Biochemist: The target is an HPt domain-containing protein from Alteromonadaceae: MVLDKQEALDRLGGNIDLLKMLVTKFVGDYQAIPQDINQFLAAGNTEEALRYVHSIKGAAANLGMHDLMQSAKVCEDNIRANNSLTDSEISELDNAYQAVVSASQQL

The starting binder is a nanobody, numbered sequentially rather than by an antibody scheme: QVQLVESGGGVVQTGDSLMLSCTVSGHTLSFLVMGWFRQTPRKQREFVAAIDVSDGSTIYGNSVKGRFTVSRDNAKNMVYLRMNSLKPEDTAVYFCAVVPRVPSEEYGYKWYFYWGQGTQVTVSS

Predicted structure:
């Protein structure tokens, strides 16, 4: 599920304007996923890269963005295991994010 | 760790006003949103009001729009709920809530809203 509107609304006490506000803030915060992750990893900041994907996972879970949450979990697990991510893993995360951006425009 | 302490609840009469306060303490984290929810024994937690920390814009639940005002004090890390024209149906436990900008293990993996313990508001006929 790219964006489960009803699940997110249920968690927000039923208010669509609050959902729109939070989704807008989320989309704005993560508009440069490949650039941000590559910058952290190139600098050897594995802990920052981990914190970054963990934050995406947590926010996505709370906003009903299940596909993005799952992609962020994969990235989180792979950073823990390998101290890095492949270009394919980063691209899959960004694709899931872009799907959320598209879905958010129909709120 | 973020801590939220509500105050200002009590028993009032229909038509009265009341102001709730919430002190937010802990680390120097930035917040996205601060606000209020309420809970009655038979209903799901209801959204009351929220304020966007970045621009000060506000959102209200339909049942309180026009009667309640949410505000904050940046210098004191406080959020307020002014409740006017109170009705018996406003009787509930009111919870202060915040959304931090970045989730962390300190706030749990489900950081959507960090909640206080609540303060009781009872509106008599």

Where do they meet?

Structural biologist: On a mostly helical surface. Binder framework residues Phe37 and Phe47, with Val33 in CDR1 and Ile59 in CDR2, cover a hydrophobic patch around target Leu12, Leu18, Met21 and Leu22. Binder Asp52 and Arg101 form salt bridges with target Lys25 and Asp29, respectively. All structures and binding effects here are computed, not measured.

Biochemist: Each mutant faces the incumbent, the best design so far. True or false: Asp52Gln/Lys110Asn/Tyr112Val changes binding very little.

Structural biologist: False; predicted binding deteriorates sharply. The binder gives up Asp52's charge opposite target Lys25 and the CDR3 Tyr112 ring against target Leu12, Leu22 and Asn62; Lys110 only grazed that asparagine. No reliable pose emerges, and the blame can't be divided.

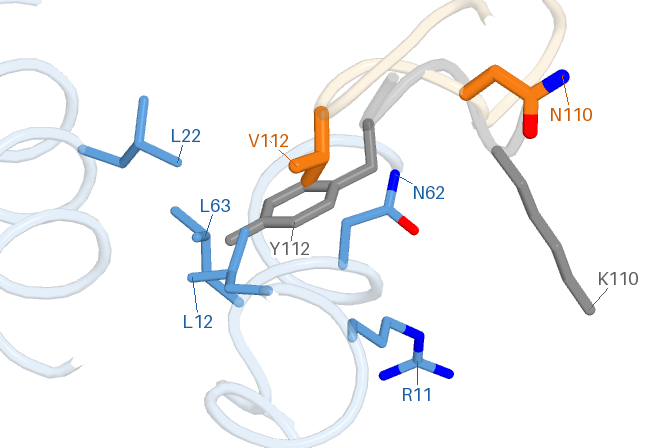
Tyr112Val and Lys110Asn, with old side chains gray, new ones orange, and target residues including Leu12, Leu22 and Asn62 blue. Here and below, any dashes link polar atoms that lie close in one sampled model; a bond that most other predictions lack is treated as absent in the text.

Biochemist: Is binding preserved in Leu32Ile/Asp52Tyr/Pro103Thr?

Structural biologist: No, it's predicted to fall steeply. In the incumbent, binder Leu32 rests on target Lys25 and binder Pro103 on target Ser55. Losing the Asp52 salt bridge is a plausible cause, but the mutant's placement is too uncertain to tell.

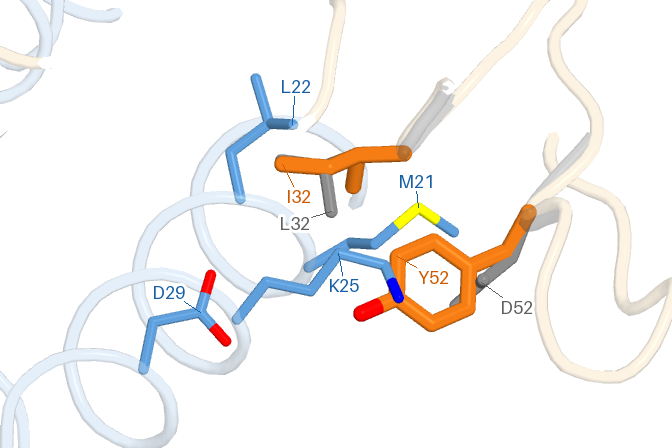
Asp52Tyr and Leu32Ile overlaid on the earlier pose, near target Met21, Leu22, Lys25 and Asp29.

Biochemist: Would Pro100Ala help or hurt?

Structural biologist: Hurt, by prediction. Neither residue at this CDR3 position keeps a target contact, yet the pose shifts, binder Arg101 loses its salt bridge, and binder Phe47 leaves target Gly13 and Leu18. Proline's rigidity may hold the loop in shape.

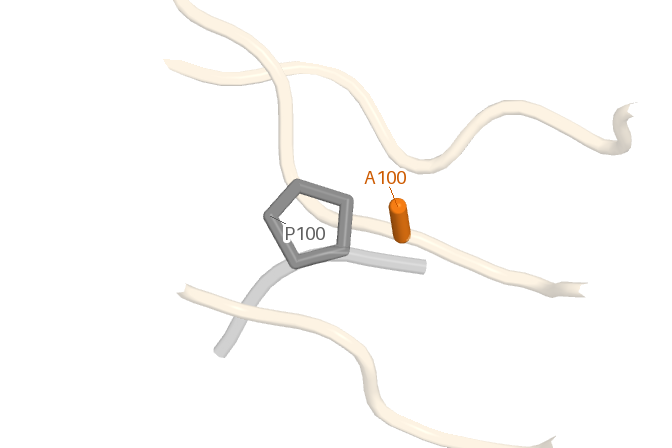
Pro100Ala, with no target residue close enough to draw.

Biochemist: True or false: Asp52Ser/Tyr109Lys/Tyr112Gly makes little difference.

Structural biologist: False; modelled binding weakens, with no dependable pose. Binder Tyr109 only brushed target Asn62, so the lost Asp52 charge and Tyr112 packing are likelier suspects, though neither is isolated.

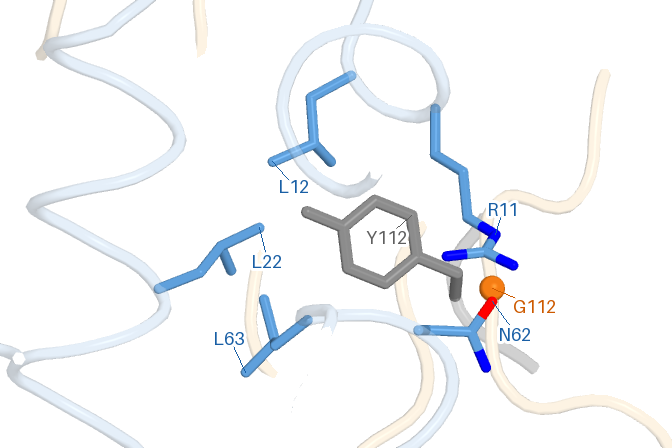
Tyr112Gly near target Leu12, Leu22 and Asn62.

Biochemist: Does binding survive Ser54Ala?

Structural biologist: Yes, it's essentially preserved in the prediction. This CDR2 serine hydrogen-bonds to target Lys25, which alanine scarcely reaches. The bond seems dispensable, perhaps because binder Asp52 already pairs with that lysine. The incumbent stays.

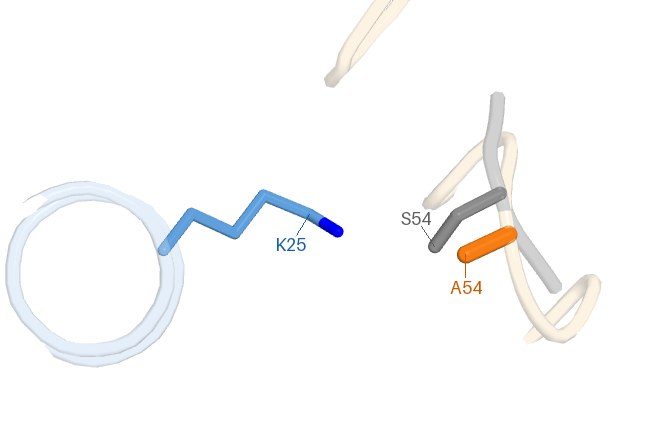
Ser54Ala beside target Lys25.

Biochemist: Would Asp52Tyr/Val102Ile/Trp111Pro help or hurt?

Structural biologist: It's expected to hurt. The binder loses Asp52's charge and the CDR3 tryptophan lying against target Gly58 and Ala59, while Val102 had little contact to lose. Proline might also distort the loop, but there's no trustworthy pose to inspect.

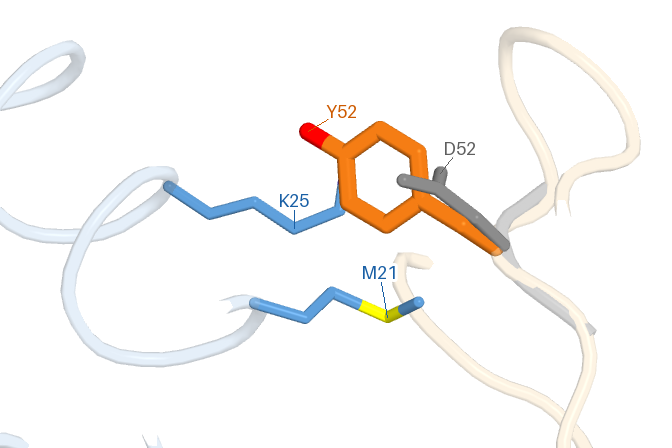
Asp52Tyr overlaid on the earlier pose, beside target Met21 and Lys25.

Biochemist: True or false: Trp111Ile alone hardly matters.

Structural biologist: False; predicted binding declines. Isoleucine meets target Asn62 instead of Gly58 and Ala59, and binder Phe47 slips off target Gly13. A broad ring probably covers those small helix residues better than a short branched chain.

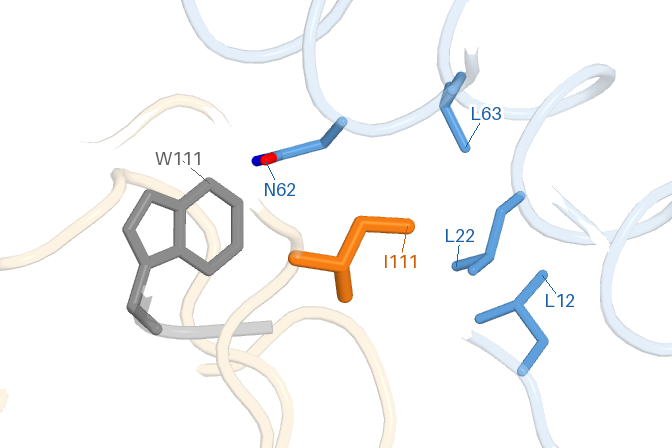
Trp111Ile near target Leu12, Leu22, Asn62 and Leu63, with the old binder overlaid on the new pose.

Biochemist: Is binding preserved with Ser54Glu?

Structural biologist: Yes, computed binding is about the same. The hydrogen bond to target Lys25 becomes a salt bridge, and binder Tyr109 reaches target Lys57. An exposed ion pair may barely repay the cost of shedding water. The starting design remains the incumbent.

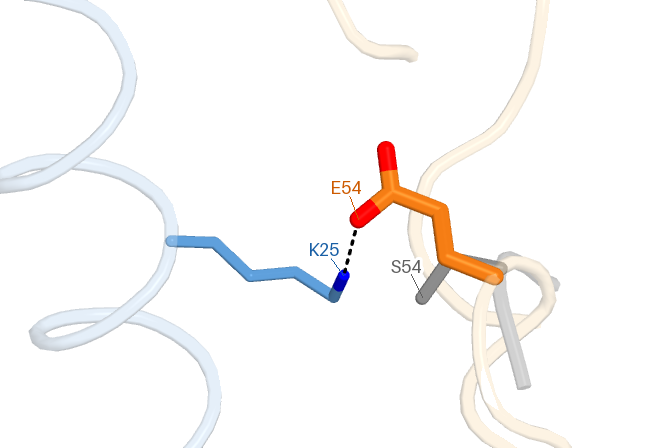
Ser54Glu beside target Lys25.

Biochemist: Would Ser104Thr/Tyr109Lys/Lys110Leu help or hurt?

Structural biologist: Help, the prediction says. Binder positions 109 and 110 previously just skimmed target Asn62. Now Lys109 lies against target Asp29 and Tyr30, with hydrogen bonds involving the backbone, and Leu110 rests on target Ser55. Binder Thr104 has no steady partner, and Leu32 loosens from target Lys25. CDR3 seems to gain a foothold, though no single substitution can claim it. All three carry forward.

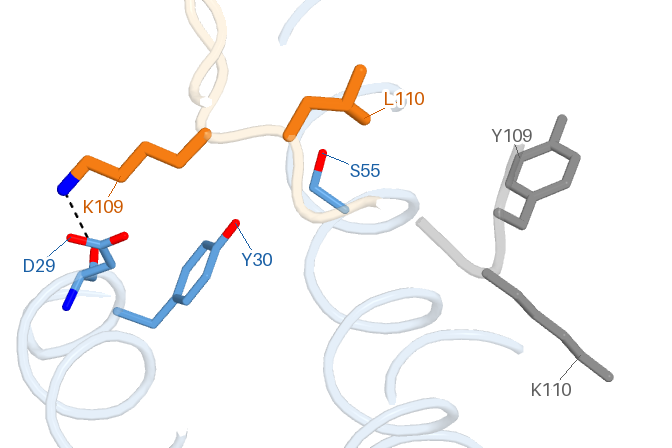
Tyr109Lys and Lys110Leu near target Asp29, Tyr30 and Ser55, with the old binder overlaid on the new pose.

Biochemist: True or false: against this new incumbent, Val99Gly changes little.

Structural biologist: False; predicted binding drops greatly, and the pose becomes uncertain. Binder Val99 only grazes target Leu22, so direct contact explains little. It may brace the base of CDR3, which glycine would loosen.

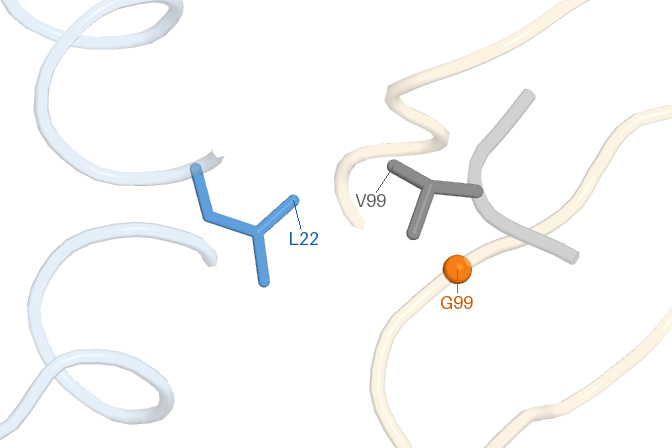
Val99Gly beside target Leu22.

Biochemist: Is binding preserved in Leu32Phe/Arg101Tyr/Tyr107Asn?

Structural biologist: No, it's much reduced in the model. Binder Phe32 contacts target Lys25, and Asn107 has no steady partner. Binder Tyr101 touches target Tyr30 and hydrogen-bonds to Asp29, but the salt bridge is gone. That acid may need a positive partner, although the other substitutions could contribute.

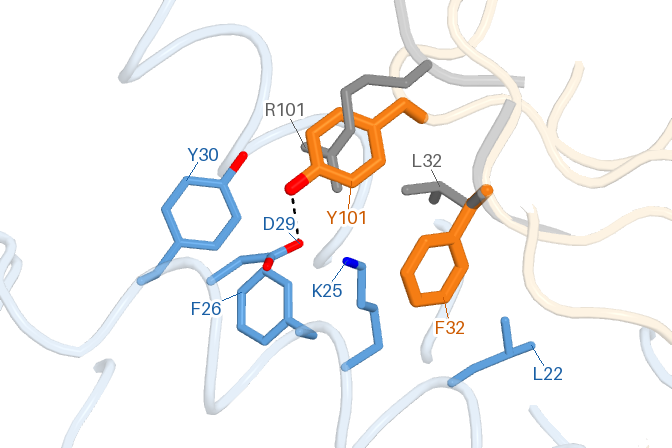
Arg101Tyr and Leu32Phe near target Lys25, Asp29 and Tyr30, with the old binder overlaid on the new pose.

Biochemist: Would Tyr107Gly help or hurt?

Structural biologist: It helps predicted binding, and joins the incumbent. The tyrosine only brushed target Phe40 and Glu48, and glycine barely reaches target Asp36. However, binder Thr104 and Glu106 now settle on Phe40, and Leu110 on target Tyr52, while binder Val33 and Asp52 lose some packing. Removing bulk or adding flexibility probably lets the neighbours approach.

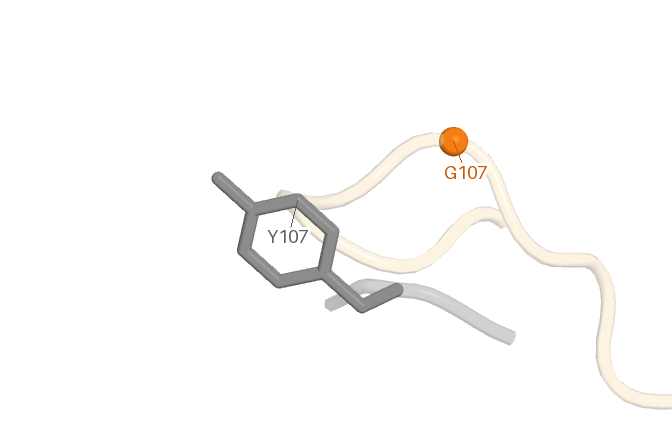
Tyr107Gly, with the old binder overlaid on the new pose and no target residue close enough to draw.

Biochemist: True or false: Leu110Ile changes binding very little.

Structural biologist: True, as modelled. Both isomers lie against target Arg51, Tyr52 and Ser55, so either shape seems to fit, although binder Trp111 loses contact with target Ala59. Leucine stays.

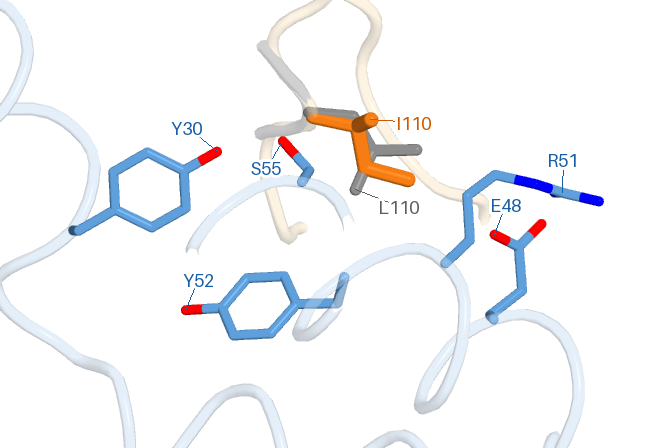
Leu110Ile near target Arg51, Tyr52 and Ser55.

Biochemist: Does binding hold up under the reversion Thr104Ser?

Structural biologist: No, it's predicted to fall sharply. Without threonine's methyl group, the residue leaves target Phe40. Binder Leu110 also loses target Tyr52, and binder Trp111 its backbone hydrogen bonds to target Tyr30 and Ser55. Regained packing by binder Val33 and Asp52 doesn't compensate. That methyl apparently helps seat much of the loop.

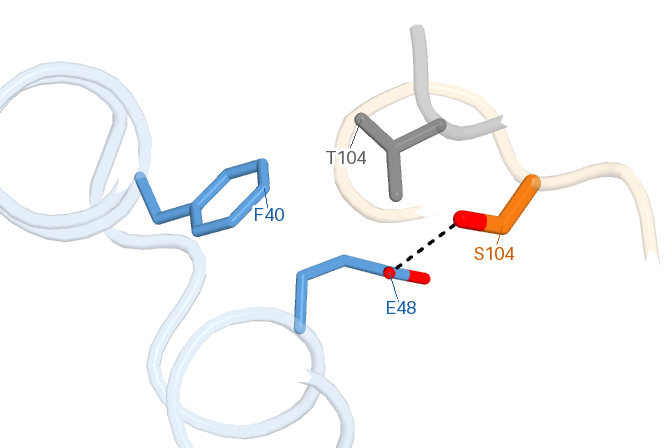
Thr104Ser near target Phe40 and Glu48.

Biochemist: Would Arg101Gly/Gly107Ser/Lys109Tyr help or hurt?

Structural biologist: Hurt badly, by prediction. Binder positions 101 and 109 both let go of target Asp29, and Ser107 merely skims target Arg51. The pose shifts and packing on target Phe40 disappears. Removing both positive charges beside Asp29 is a likely cause, though not an isolated one.

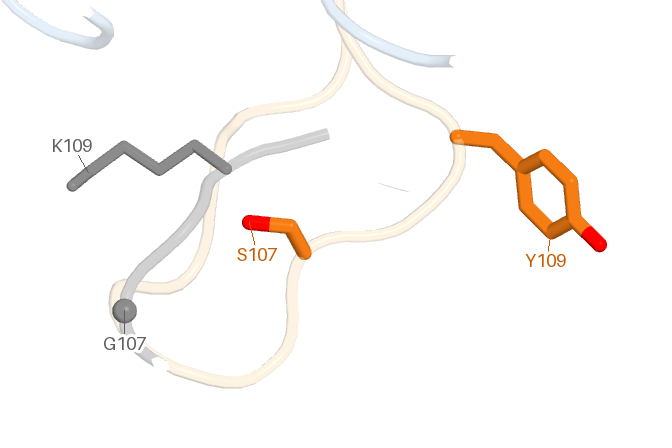
Lys109Tyr and Gly107Ser, with the old binder overlaid on the new pose and no target residue close enough to draw.

Biochemist: True or false: Glu105Pro has little effect.

Structural biologist: False; computed binding improves, and proline is kept. Glutamate had no steady contact and proline only grazes target Glu48, so contacts don't explain the gain. It might stiffen a useful turn or remove repulsion near that acid.

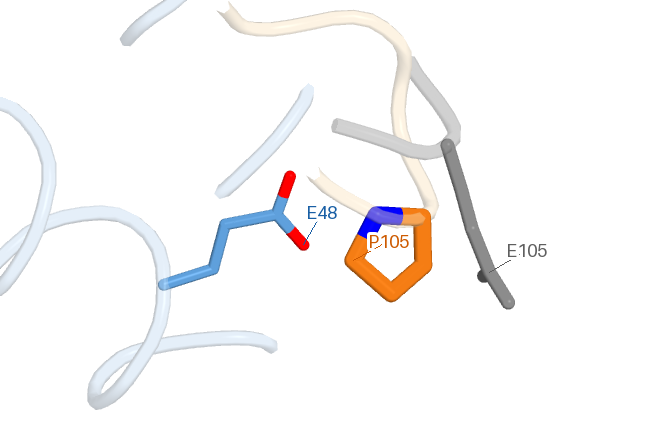
Glu105Pro beside target Glu48.

Biochemist: Is binding preserved in Val102Ser/Pro103Ile/Glu106Asn?

Structural biologist: Preserved and improved, in the prediction. Binder Glu106 hydrogen-bonded to target Gln39 and Asn45, but held its negative charge close to target Glu48. Neutral asparagine gives up those bonds, stays on target Phe40 and adds a hydrogen bond to Glu48. Relieved repulsion is plausible, though binder positions 102 and 103, without steady contacts before or after, could reshape the loop. This becomes the incumbent.

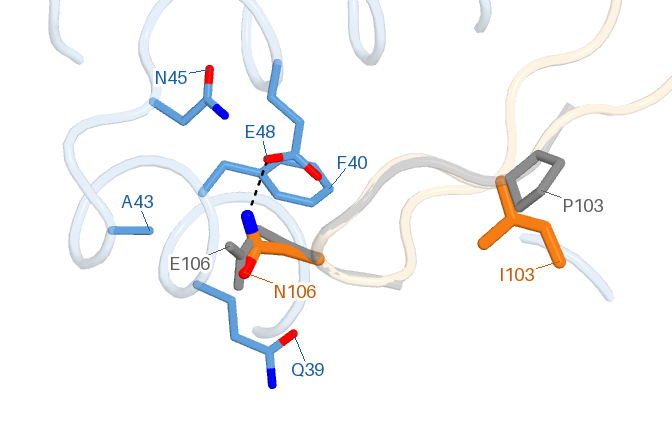
Glu106Asn and Pro103Ile near target Gln39, Phe40, Asn45 and Glu48.

Biochemist: Would Val99Ile help or hurt?

Structural biologist: It's expected to hurt. Isoleucine sits more firmly on target Leu22, but despite some gains elsewhere, binder Thr104 and Asn106 lose hydrogen bonding to target Glu48. Since glycine also does worse, valine may be the size that best positions CDR3.

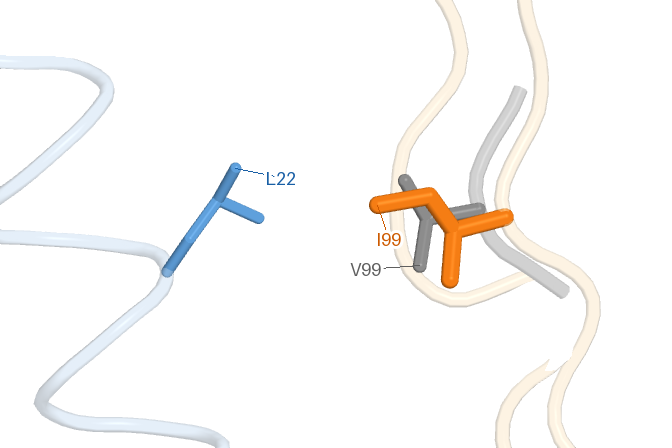
Val99Ile beside target Leu22.

Biochemist: True or false: Lys109His leaves binding much as it is.

Structural biologist: False; predicted binding deteriorates greatly. Histidine keeps the packing on target Asp29 and the backbone hydrogen bond to target Tyr30, but not lysine's salt bridge to Asp29. Binder Thr104 also leaves target Glu48. Shorter and mostly neutral, histidine probably lacks the necessary reach and charge.

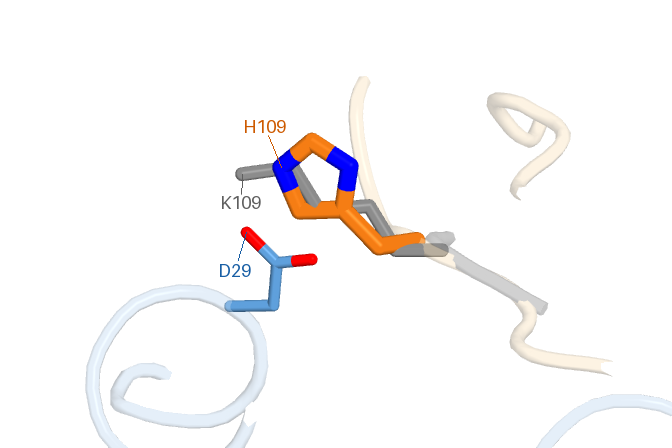
Lys109His beside target Asp29.

Biochemist: Which design comes out best overall?

Structural biologist: The one carrying Val102Ser/Pro103Ile/Ser104Thr/Glu105Pro/Glu106Asn/Tyr107Gly/Tyr109Lys/Lys110Leu, all in CDR3. It has a confidently modelled interface and is predicted to bind far better than the start.

Its sequence is: QVQLVESGGGVVQTGDSLMLSCTVSGHTLSFLVMGWFRQTPRKQREFVAAIDVSDGSTIYGNSVKGRFTVSRDNAKNMVYLRMNSLKPEDTAVYFCAVVPRSITPNGGKLWYFYWGQGTQVTVSS

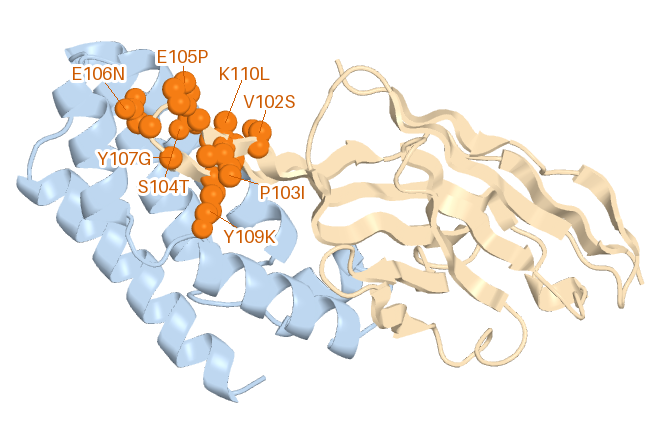
The whole final complex, with the target pale blue, the binder pale orange and the substituted side chains as orange spheres.

Biochemist: So what does this target want from a binder?

Structural biologist: The predictions favor hydrophobic cover for target Leu12, Leu18, Met21 and Leu22, supplied by binder Val33, Phe37, Phe47 and Ile59. Beside that, they favor complementary charges: binder Asp52 opposite target Lys25, though it is never substituted alone, and binder Arg101 and Lys109 opposite target Asp29.

In CDR3, they favor a large aromatic at 111, where tryptophan ends up against target Leu22, Lys25, Phe26, Asp29, Tyr30 and Ala59, with binder Phe113 nearby on target Ala59 and Asn62. Leucine or isoleucine suits position 110, and neutral, polar Thr104 and Asn106 suit the region around target Phe40 and Glu48. Binder Val99, Pro100, Pro105 and Gly107 seem to matter through loop shape, while position 54 tolerates alanine or glutamate.

They argue against removing the positive charges near target Asp29, resizing binder Val99, trimming Thr104 or restoring tyrosine at 107, and probably against placing acids beside target Glu48.